The target is the bromodomain of human BAZ1A: GGVHELSAFEQLVVELVRHDDSWPFLKLVSKIQVPDYYDIIKKPIALNIIREKVNKCEYKLASEFIDDIELMFSNCFEYNPRNTSEAKAGTRLQAFFHIQAQKL

The starting antibody Fv, numbered sequentially along each chain: VH: QVQLQESGPGLVKPSQTLSLTCTVSGYSISSGYYWHWIRQHPGKGLEWIGSIHHSGDTDYNPSLKSLVTISADTSKNQFSLKLSSVTAADTAVYYCARTDYYLGSHRFGMDVWGQGTTVTVSS VL: DIQMTQSPSSVSASVGDRVTITCKASQSISYYVAWYQQKPGKAPEPLIYDASSLESGVPSRFSGSGSGTDFTLTISSLQPEDFATYYCQQSYSTPYTFGQGTKLEIK

A model of the two together, with the target as the first chain:
């Protein structure tokens, strides 16, 4: 990725953060609030971390950026059953992401 | 100041469809996160009937799923409940309620409730 | 469905007392618990969201705690206006469910 591709990653992350279903994904899950989370989820990731990686130019390929975002959703669906508030938010945000990612 | 107000008939005959409307003032229905219907049976606790997400997605209590429809009319700033084939067991006080969203956080719980409307199902 | 079981079903207390009401979920629900106060003939009024966060305008004598399956609502110094029925509610998964209520009465 060149400067334009990194700008596109930043714009997409901003749109994800502004989406009202982003709340489960803004920051890493608190071990205090959810004690067993890190026993189940081994590769935790969140939008604030992805945004930092974009800012630090840590993504060399668009596929690496997409993989981190898809990991974020996969973690959500692995930890949370489909009828939970978090999984429902994840389903809607992932659908939005897939639409926005077509523009990369 | 957000206000929710239930309206509809207080008496419904068995086998008919119960129709209720929640009118929202001081807040756009499209800005909210979830819009709920809850009922409270005489001498009993609270039962969640279902909700509508601001995108139009609905979710219903499985005990009522085939009988309930929740819809929204953004032009009137209203959302509605239809419960078909009612029986005496559907006699209750019906409430509408909101779960709000705040950018950067979530607030699970129903932060604004209507006053409630009593519905009696009787022949 | 996730069952929310409240204890006690009723409590008699005096003004100034510390009152604790508990709510137990039939499975882990993280911190997705709300608490409501309901007075006769009135709609429930929100007190606590996300297990421990006070709703706007709620007096600081109310507090909530817990995560996982065990949650509490505490009133640190009971006031005359606090005599009501209290409900917990989980918002972790649908159908959303309420506890059966705890009636707080003046001794």
């Amino acid at each position: 990725g060149g400067v334009h591709e990194l700008s596109a990653f930043e714009q997409l992350v901003v749109e994800l953060v502004r989406h009202d279903d982003s709340w489960p994904f803004l920051k890493l899950v608190s071990k205090i609030q959810v004690p067993d989370y890190y026993d189940i989820i081994k590769k935790p990731i969140a939008l604030n971390i992805i945004r930092e990686k974009v800012n630090k130019c840590e993504y060399k390929l668009a596929s690496e950026f997409i993989d981190d975002i898809e990991l974020m959703f996969s973690n959500c669906f692995e930890y949370n059953p489909r009828n939970t508030s978090e999984a429902k938010a994840g389903t809607r945000l992932q659908a939005f992401f897939h639409i926005q990612a077509q523009k990369l | 100041q957000v206000q929710l107000q239930e309206s509809g008939p207080g008496l419904v005959k068995p086998s008919q469809t119960l129709s209720l409307t929640c009118t929202v003032s001081g807040y756009s229905i499209s800005s909210g996160y979830y819009w709920h219907w809850i009922r409270q049976h005489p001498g009993k606790g609270l039962e969640w009937i279902g909700s509508i997400h601001h995108s139009g997605d609905t979710d219903y209590n499985p005990s009522l799923k085939s009988l309930v429809t929740i819809s929204a009319d953004t032009s009137k700033n209203q959302f509605s409940l239809k419960l078909s084939s009612v029986t005496a067991a559907d006699t209750a006080v019906y409430y509408c309620a909101r779960t709000d969203y705040y950018l950067g956080s979530h607030r699970f719980g129903m932060d604004v409730w209507g006053q409630g409307t009593t519905v009696t199902v009787s022949s | 469905d996730i069952q929310m079981t409240q204890s006690p079903s009723s409590v008699s207390a005096s003004v100034g007392d510390r009152v604790t009401i508990t709510c137990k979920a039939s499975q882990s629900i993280s911190y997705y618990v709300a608490w409501y106060q309901q007075k006769p003939g009135k709609a429930p009024e929100p007190l606590i969201y996300d297990a421990s966060s006070l709703e706007s305008g709620v007096p600081s004598r109310f507090s909530g705690s817990g995560s996982g399956t065990d949650f509490t609502l505490t009133i640190s110094s009971l006031q005359p206006e606090d005599f009501a029925t209290y409900y917990c509610q989980q918002s972790y998964s649908t159908p959303y469910t309420f506890g059966q209520g705890t009636k707080l009465e003046i001794k």

All structures and effects on binding described here are computed, not measured.

## Mutant 1: VH 54 and VL 91

With VH His54Arg and VL Ser91Phe, the antibody is expected to be a much stronger binder. In CDR-H2, the histidine lies against target Asp20 and hydrogen-bonds to it, whereas the arginine forms a salt bridge. In CDR-L3, VL 91 keeps its backbone hydrogen bond to target Ser85. Pairing a full positive charge with the carboxylate is the likelier source of the gain, though the mutations are not tested separately. This becomes the working design.

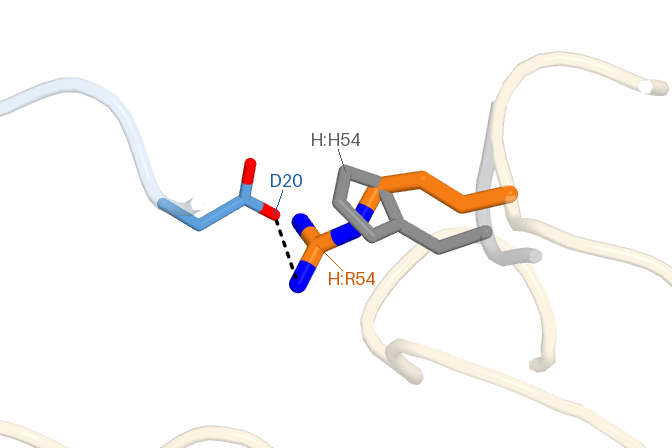
VH His54Arg beside target Asp20, with the old side chain in gray, the new one in orange and the target in blue. The close-ups each come from a single predicted structure, whose polar contacts are dashed; the text goes by what most predictions agree on, which may be fewer bonds.

## Mutant 2: VH 103 and 108

VH Leu103Trp and Phe108Tyr, both in CDR-H3, make the design less likely to bind, by the model. Neither leucine nor tryptophan at VH 103 settles against the target here. VH Phe108 touches target Trp23 and Ser85, while the tyrosine keeps only Trp23. The mutant thus gives up a contact without gaining one, which may explain the decline, and it is set aside.

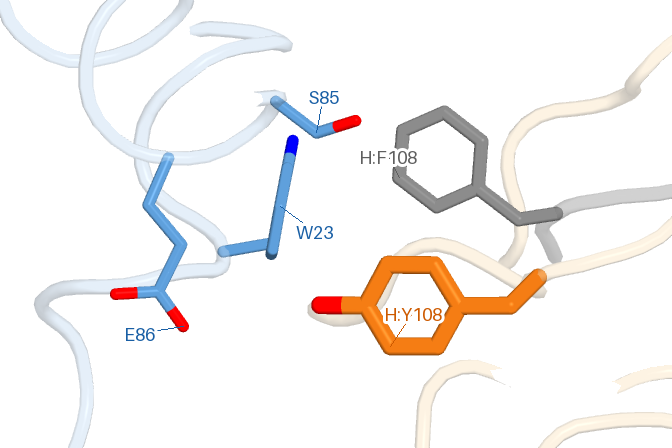
VH Phe108Tyr with target Trp23, Ser85 and Glu86.

## Mutant 3: VH 33, 59 and 106

The combination of VH Tyr33His, Asp59Arg and His106Lys is expected to be a much weaker binder. It has no reliable modelled pose, so only the old contacts can guide us. VH Tyr33 rests on target Asp20 and hydrogen-bonds to Asp21 and Trp23, VH Asp59 pairs with target Lys88, and VH His106 lies against target Trp23. Reversing the charge opposite a lysine is an obvious suspect, but any of the three could contribute. None is kept.

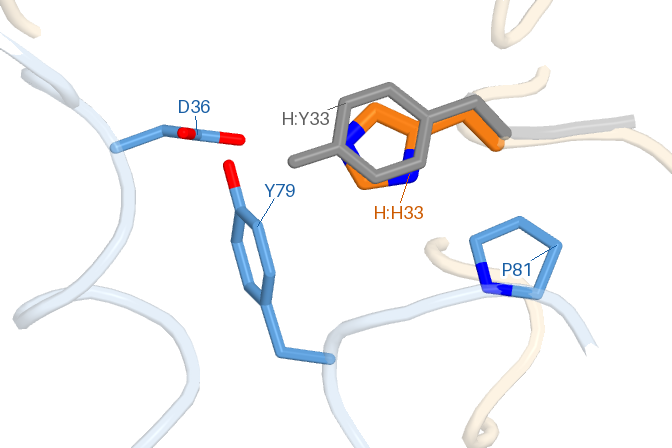
VH Tyr33His, with the old binder laid onto the new pose, and target Asp36, Tyr79 and Pro81.

## Mutant 4: VH 103 and 108, VL 31

VH Leu103Tyr and Phe108Tyr, together with VL Tyr31Ser, leave the expected binding about the same. VH Tyr103 reaches target Val17 and Arg18, a helical patch the leucine does not engage, and VH Tyr108 this time retains both target Trp23 and Ser85. In CDR-L1, the short serine only grazes target Gln33, where the tyrosine rests its ring. Gain and loss may cancel, and the working design stays.

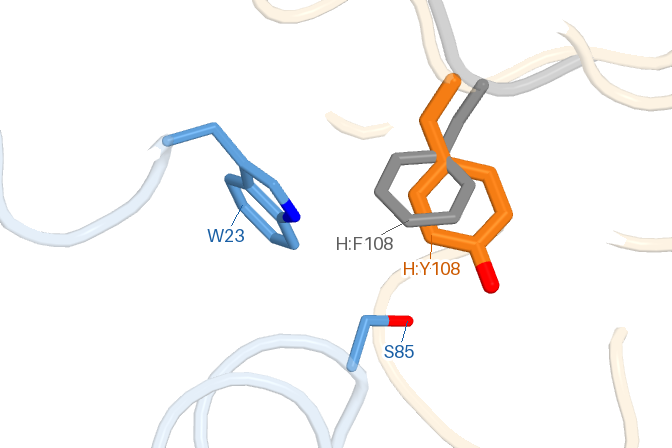
VH Phe108Tyr with target Trp23 and Ser85.

## Mutant 5: VH 57, 59 and 108, VL 92

By the model, a mutant carrying VH Asp57Glu, Asp59Thr and Phe108Thr plus VL Tyr92His is less likely to bind. The longer VH Glu57 gains a salt bridge to target Arg92, but VH Thr59 reduces the one with target Lys88 to a hydrogen bond. VH Thr108 loses the ring's contacts with target Trp23 and Ser85. VL His92 preserves the main-chain bond to target Ser85 but lets go of Thr84, and neighbouring VL Ser93 comes away from target Asn83 and Thr84. These losses probably outweigh the new polar contacts, and the mutations are dropped.

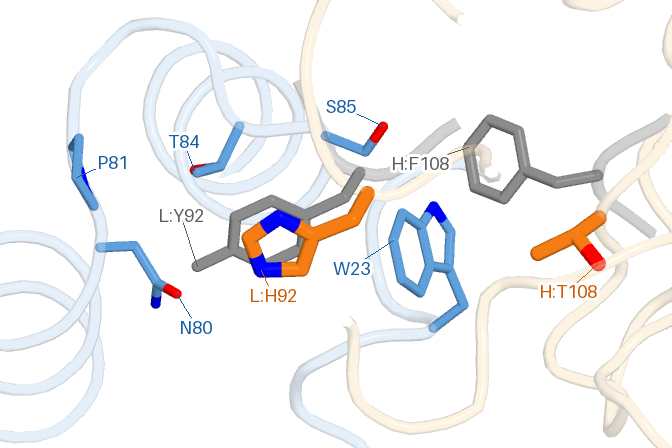
VL Tyr92His and VH Phe108Thr with target Trp23, Asn80, Pro81, Thr84 and Ser85.

## Mutant 6: VH 103 and 108, VL 30, 31 and 91

VH Leu103Trp and Phe108Tyr return alongside VL Ser30Arg, Tyr31Ser and Phe91Trp, and the result is expected to be a slightly stronger binder. VH Trp103 now lies across target Val17, Arg18 and Leu26 and hydrogen-bonds to the Val17 backbone, a role suited to a broad ring with an NH donor. VL Arg30 reaches much farther than serine, touching target Val34, hydrogen-bonding to Asn80 and forming a salt bridge with Glu86. VL Ser31 gives up target Gln33, while VH 108 and VL 91 keep their partners.

Since the same VH pair fares worse alone in mutant 2, its value appears to depend on the VL changes. All five mutations enter the working design.

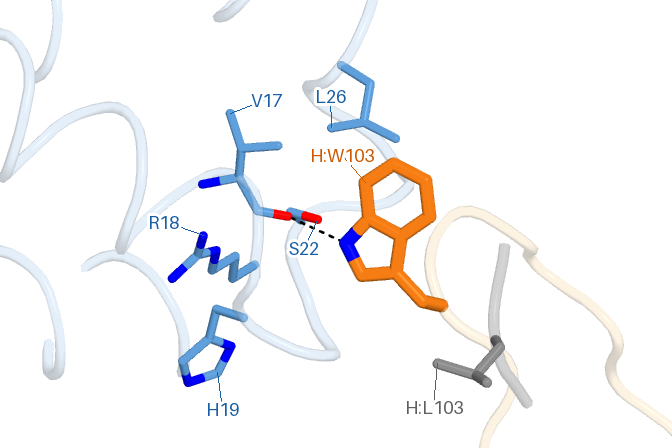
VH Leu103Trp, with the old binder laid onto the new pose, and target Val17, Arg18, His19, Ser22 and Leu26.

## Mutant 7: VH 103 and VL 32

After VH Trp103Glu and VL Tyr32Trp, binding is far less likely, by the model, and no dependable pose emerges. Glutamate is presumably a poor substitute for an indole lying on target Val17 and Leu26. VL Tyr32 contacts target Trp23 and hydrogen-bonds to Glu86, an arrangement that a bulkier ring without the hydroxyl may not reproduce. The two effects cannot be separated, and neither mutation is retained.

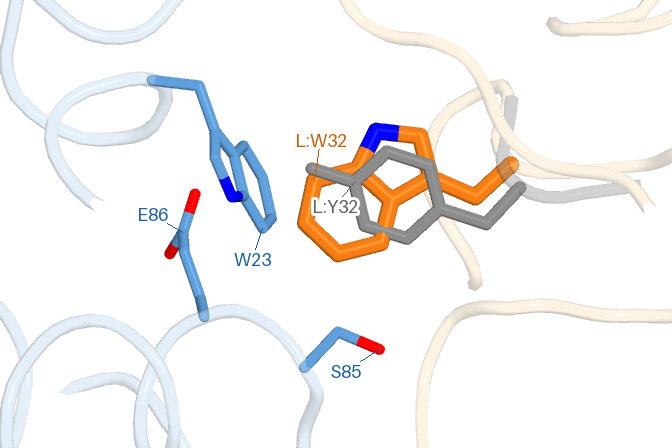
VL Tyr32Trp with target Trp23, Ser85 and Glu86.

## Mutant 8: VL 28, 31 and 91

VL Ser28Tyr, Ser31Thr and Trp91Phe give a binder expected to be about as strong as the working design. Unlike the serine, VL Tyr28 reaches the target, resting on Pro35 and hydrogen-bonding to the Gln33 backbone. Contacts at VL 31 and 91 are unchanged, but VH Tyr108 loses target Ser85 and VL Tyr32 loses target Trp23, perhaps offsetting the gain. Nothing is carried forward.

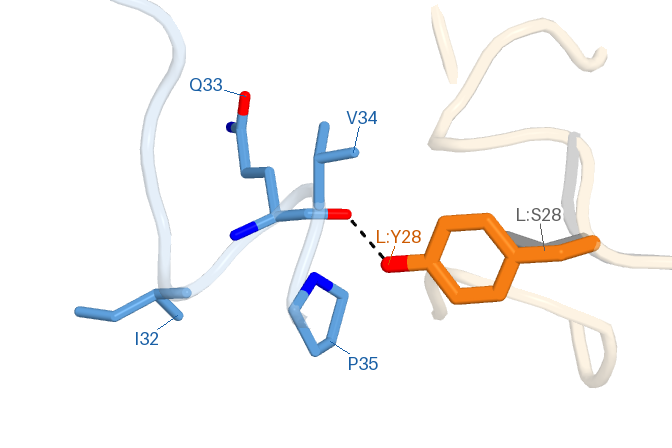
VL Ser28Tyr with target Ile32, Gln33, Val34 and Pro35.

## Mutant 9: VL 31 and 91

With just VL Ser31Thr and Trp91Phe, the design is expected to be a much weaker binder. Local contacts do not explain this: VL Thr31 brushes target Gln33, and VL Phe91 keeps the backbone bond to target Ser85. The pose shifts, however. VH His53 loses its hydrogen bond to target Arg92, and VH Trp103 loses both its bond to target Val17 and its contact with Arg18.

The larger ring at VL 91 may help support the working pose. Mutant 8 differs only in having VL Tyr28, which therefore seems to compensate for this pair. The working design stands.

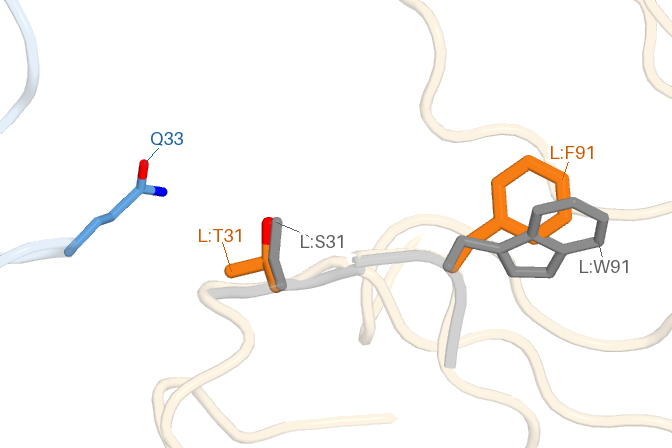
VL Trp91Phe and Ser31Thr with target Gln33.

## Mutant 10: VH 106 and 108, VL 93

VH His106Phe and Tyr108Phe with VL Ser93Ala make the antibody more likely to bind, by the model. VH Phe106 keeps the histidine's contact with target Trp23 and adds Ser85, while VH Phe108 now touches only Trp23. VL Ala93 fits against target Asn83 and Thr84 as the serine does. Elsewhere, VL Thr94 settles onto target Lys88, although VL Arg30 loses its bond to target Asn80 and VL Tyr32 leaves target Trp23.

All three mutations reduce polarity, so the interface may shed water more cheaply, but none can be credited alone. This is the new working design.

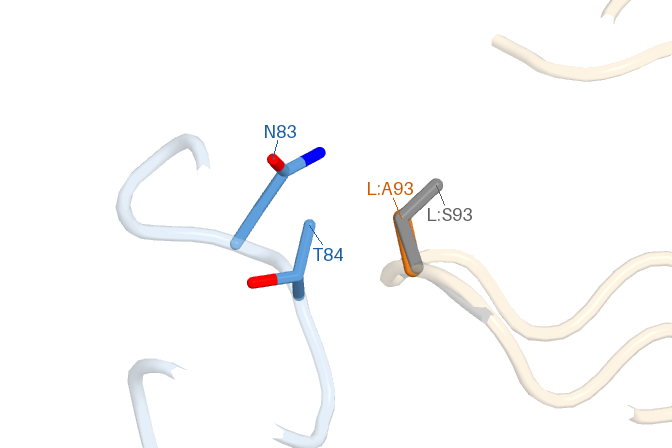
VL Ser93Ala with target Asn83 and Thr84.

## Mutant 11: VH 105, VL 31 and 55

Expected binding hardly moves with VH Ser105Thr, VL Ser31Thr and VL Glu55Gln. VL Thr31 and Arg30 both gain hydrogen bonds to target Gln33, VH 105 loses a marginal contact with target Trp23, and VL 55 remains off the interface. The new bonds may merely replace bonds to water. The mutations are not adopted.

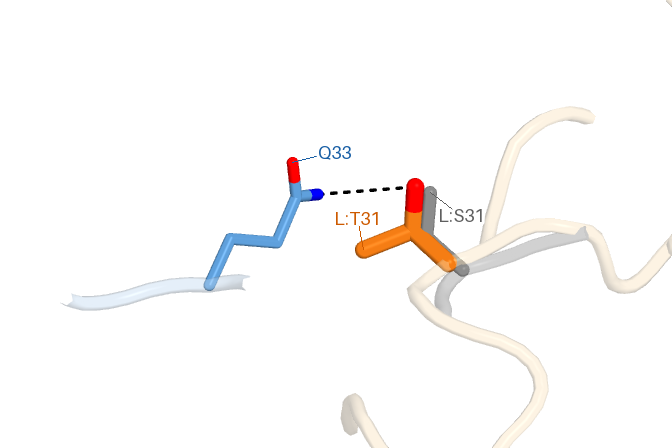
VL Ser31Thr with target Gln33.

## Mutant 12: VH 101 and 102, VL 31

A mutant with VH Tyr101Phe, VH Tyr102Glu and VL Ser31Thr is about equally likely to bind, by the model. Either ring at VH 101 lies against target Asp20, suggesting that the hydroxyl is dispensable. The other two positions make no lasting contact before or after, and VH Tyr33 slips off target Asp20 at no evident cost. The working design is unchanged.

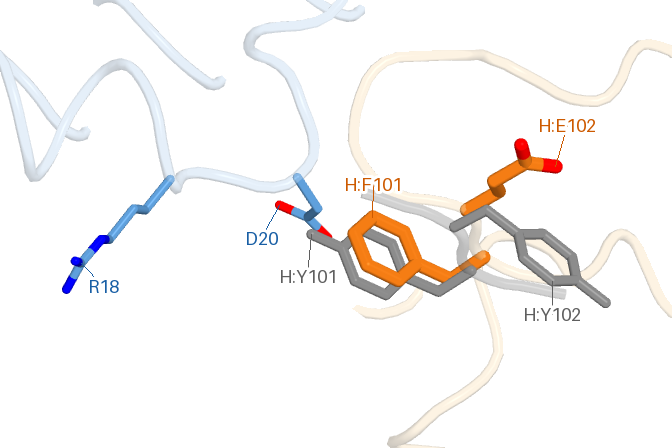
VH Tyr101Phe and Tyr102Glu with target Arg18 and Asp20.

## Mutant 13: VH 54

VH Arg54Phe alone is expected to give a much weaker binder. The ring still touches target Asp20 but cannot form a salt bridge, and VH Trp103 also loses its bond to the target Val17 backbone. New contacts elsewhere, with target Asp21, Trp23 and Leu26, do not make up the difference. Taken with mutant 1, this argues for a positive charge opposite target Asp20, and the arginine stays.

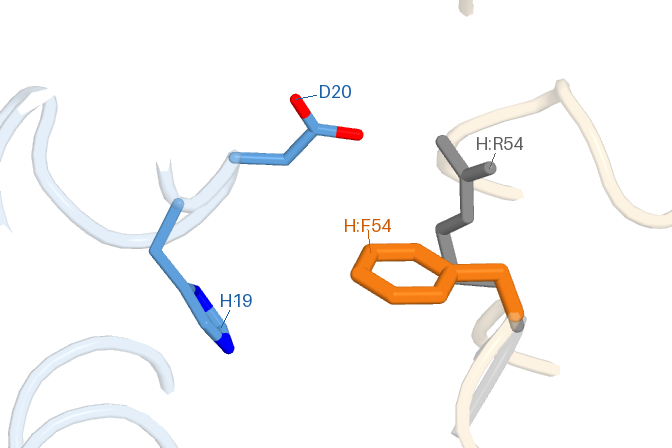
VH Arg54Phe with target His19 and Asp20.

## Mutant 14: VH 110 and VL 55

VH Met110Leu and VL Glu55Gln leave the design about as likely to bind, by the model. Neither position engages the target in either form. VH Phe108 trades target Trp23 for Ser85, apparently an even exchange, and neither mutation is kept.

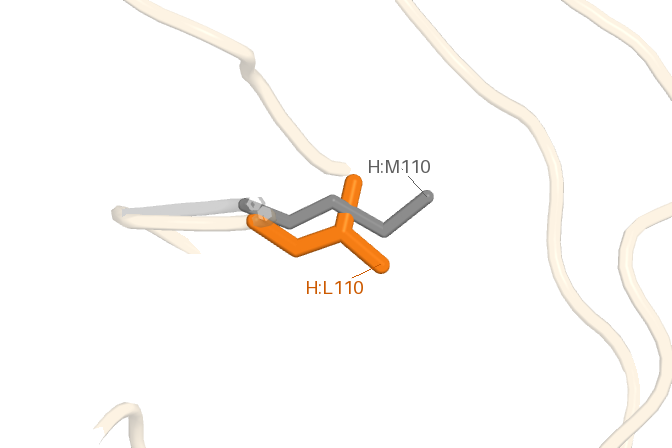
VH Met110Leu, with no target residue near enough to be drawn.

## The final design and what the target favors

The best design is mutant 10, expected to be a much stronger binder than the start. It carries VH His54Arg, Leu103Trp and His106Phe, and VL Ser30Arg, Tyr31Ser, Ser91Trp and Ser93Ala.

Its sequence: VH: QVQLQESGPGLVKPSQTLSLTCTVSGYSISSGYYWHWIRQHPGKGLEWIGSIHRSGDTDYNPSLKSLVTISADTSKNQFSLKLSSVTAADTAVYYCARTDYYWGSFRFGMDVWGQGTTVTVSS VL: DIQMTQSPSSVSASVGDRVTITCKASQSIRSYVAWYQQKPGKAPEPLIYDASSLESGVPSRFSGSGSGTDFTLTISSLQPEDFATYYCQQWYATPYTFGQGTKLEIK

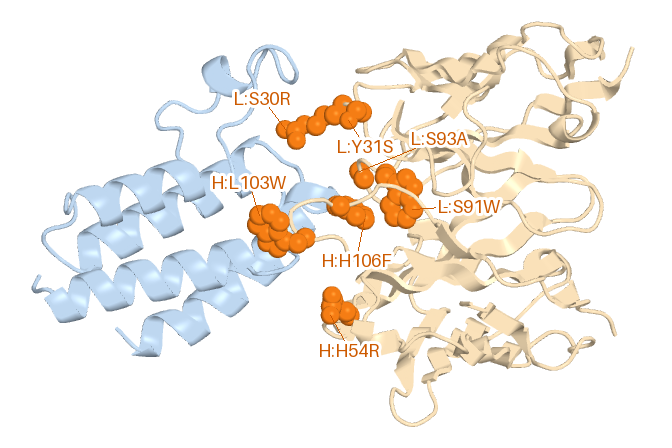
The final complex, with the target in pale blue, the binder in pale orange and side chains that differ from the start as orange spheres.

The predictions favor complementary charges, most clearly VH Arg54 opposite target Asp20, with less direct support for VH Asp59 opposite target Lys88 and VL Arg30 opposite target Glu86. They also favor aromatic rings: VH Tyr33, Phe106 and Phe108 around target Trp23, VL Tyr32 at target Glu86 and, given the accompanying VL changes, VH Trp103 on target Val17 and Arg18. VL 91 to 94 hold the target from Asn83 to Ser85 largely through backbone bonds, with tryptophan the safer choice at VL 91, while VH Tyr34 and His53 hydrogen-bond to target Arg92.

The model argues against removing the positive charge at VH 54 and, from combined mutations only, against placing like charges face to face or swapping contacting rings for small or charged side chains. Extra hydrogen bonds to target Gln33 bring little predicted benefit over an intact working design.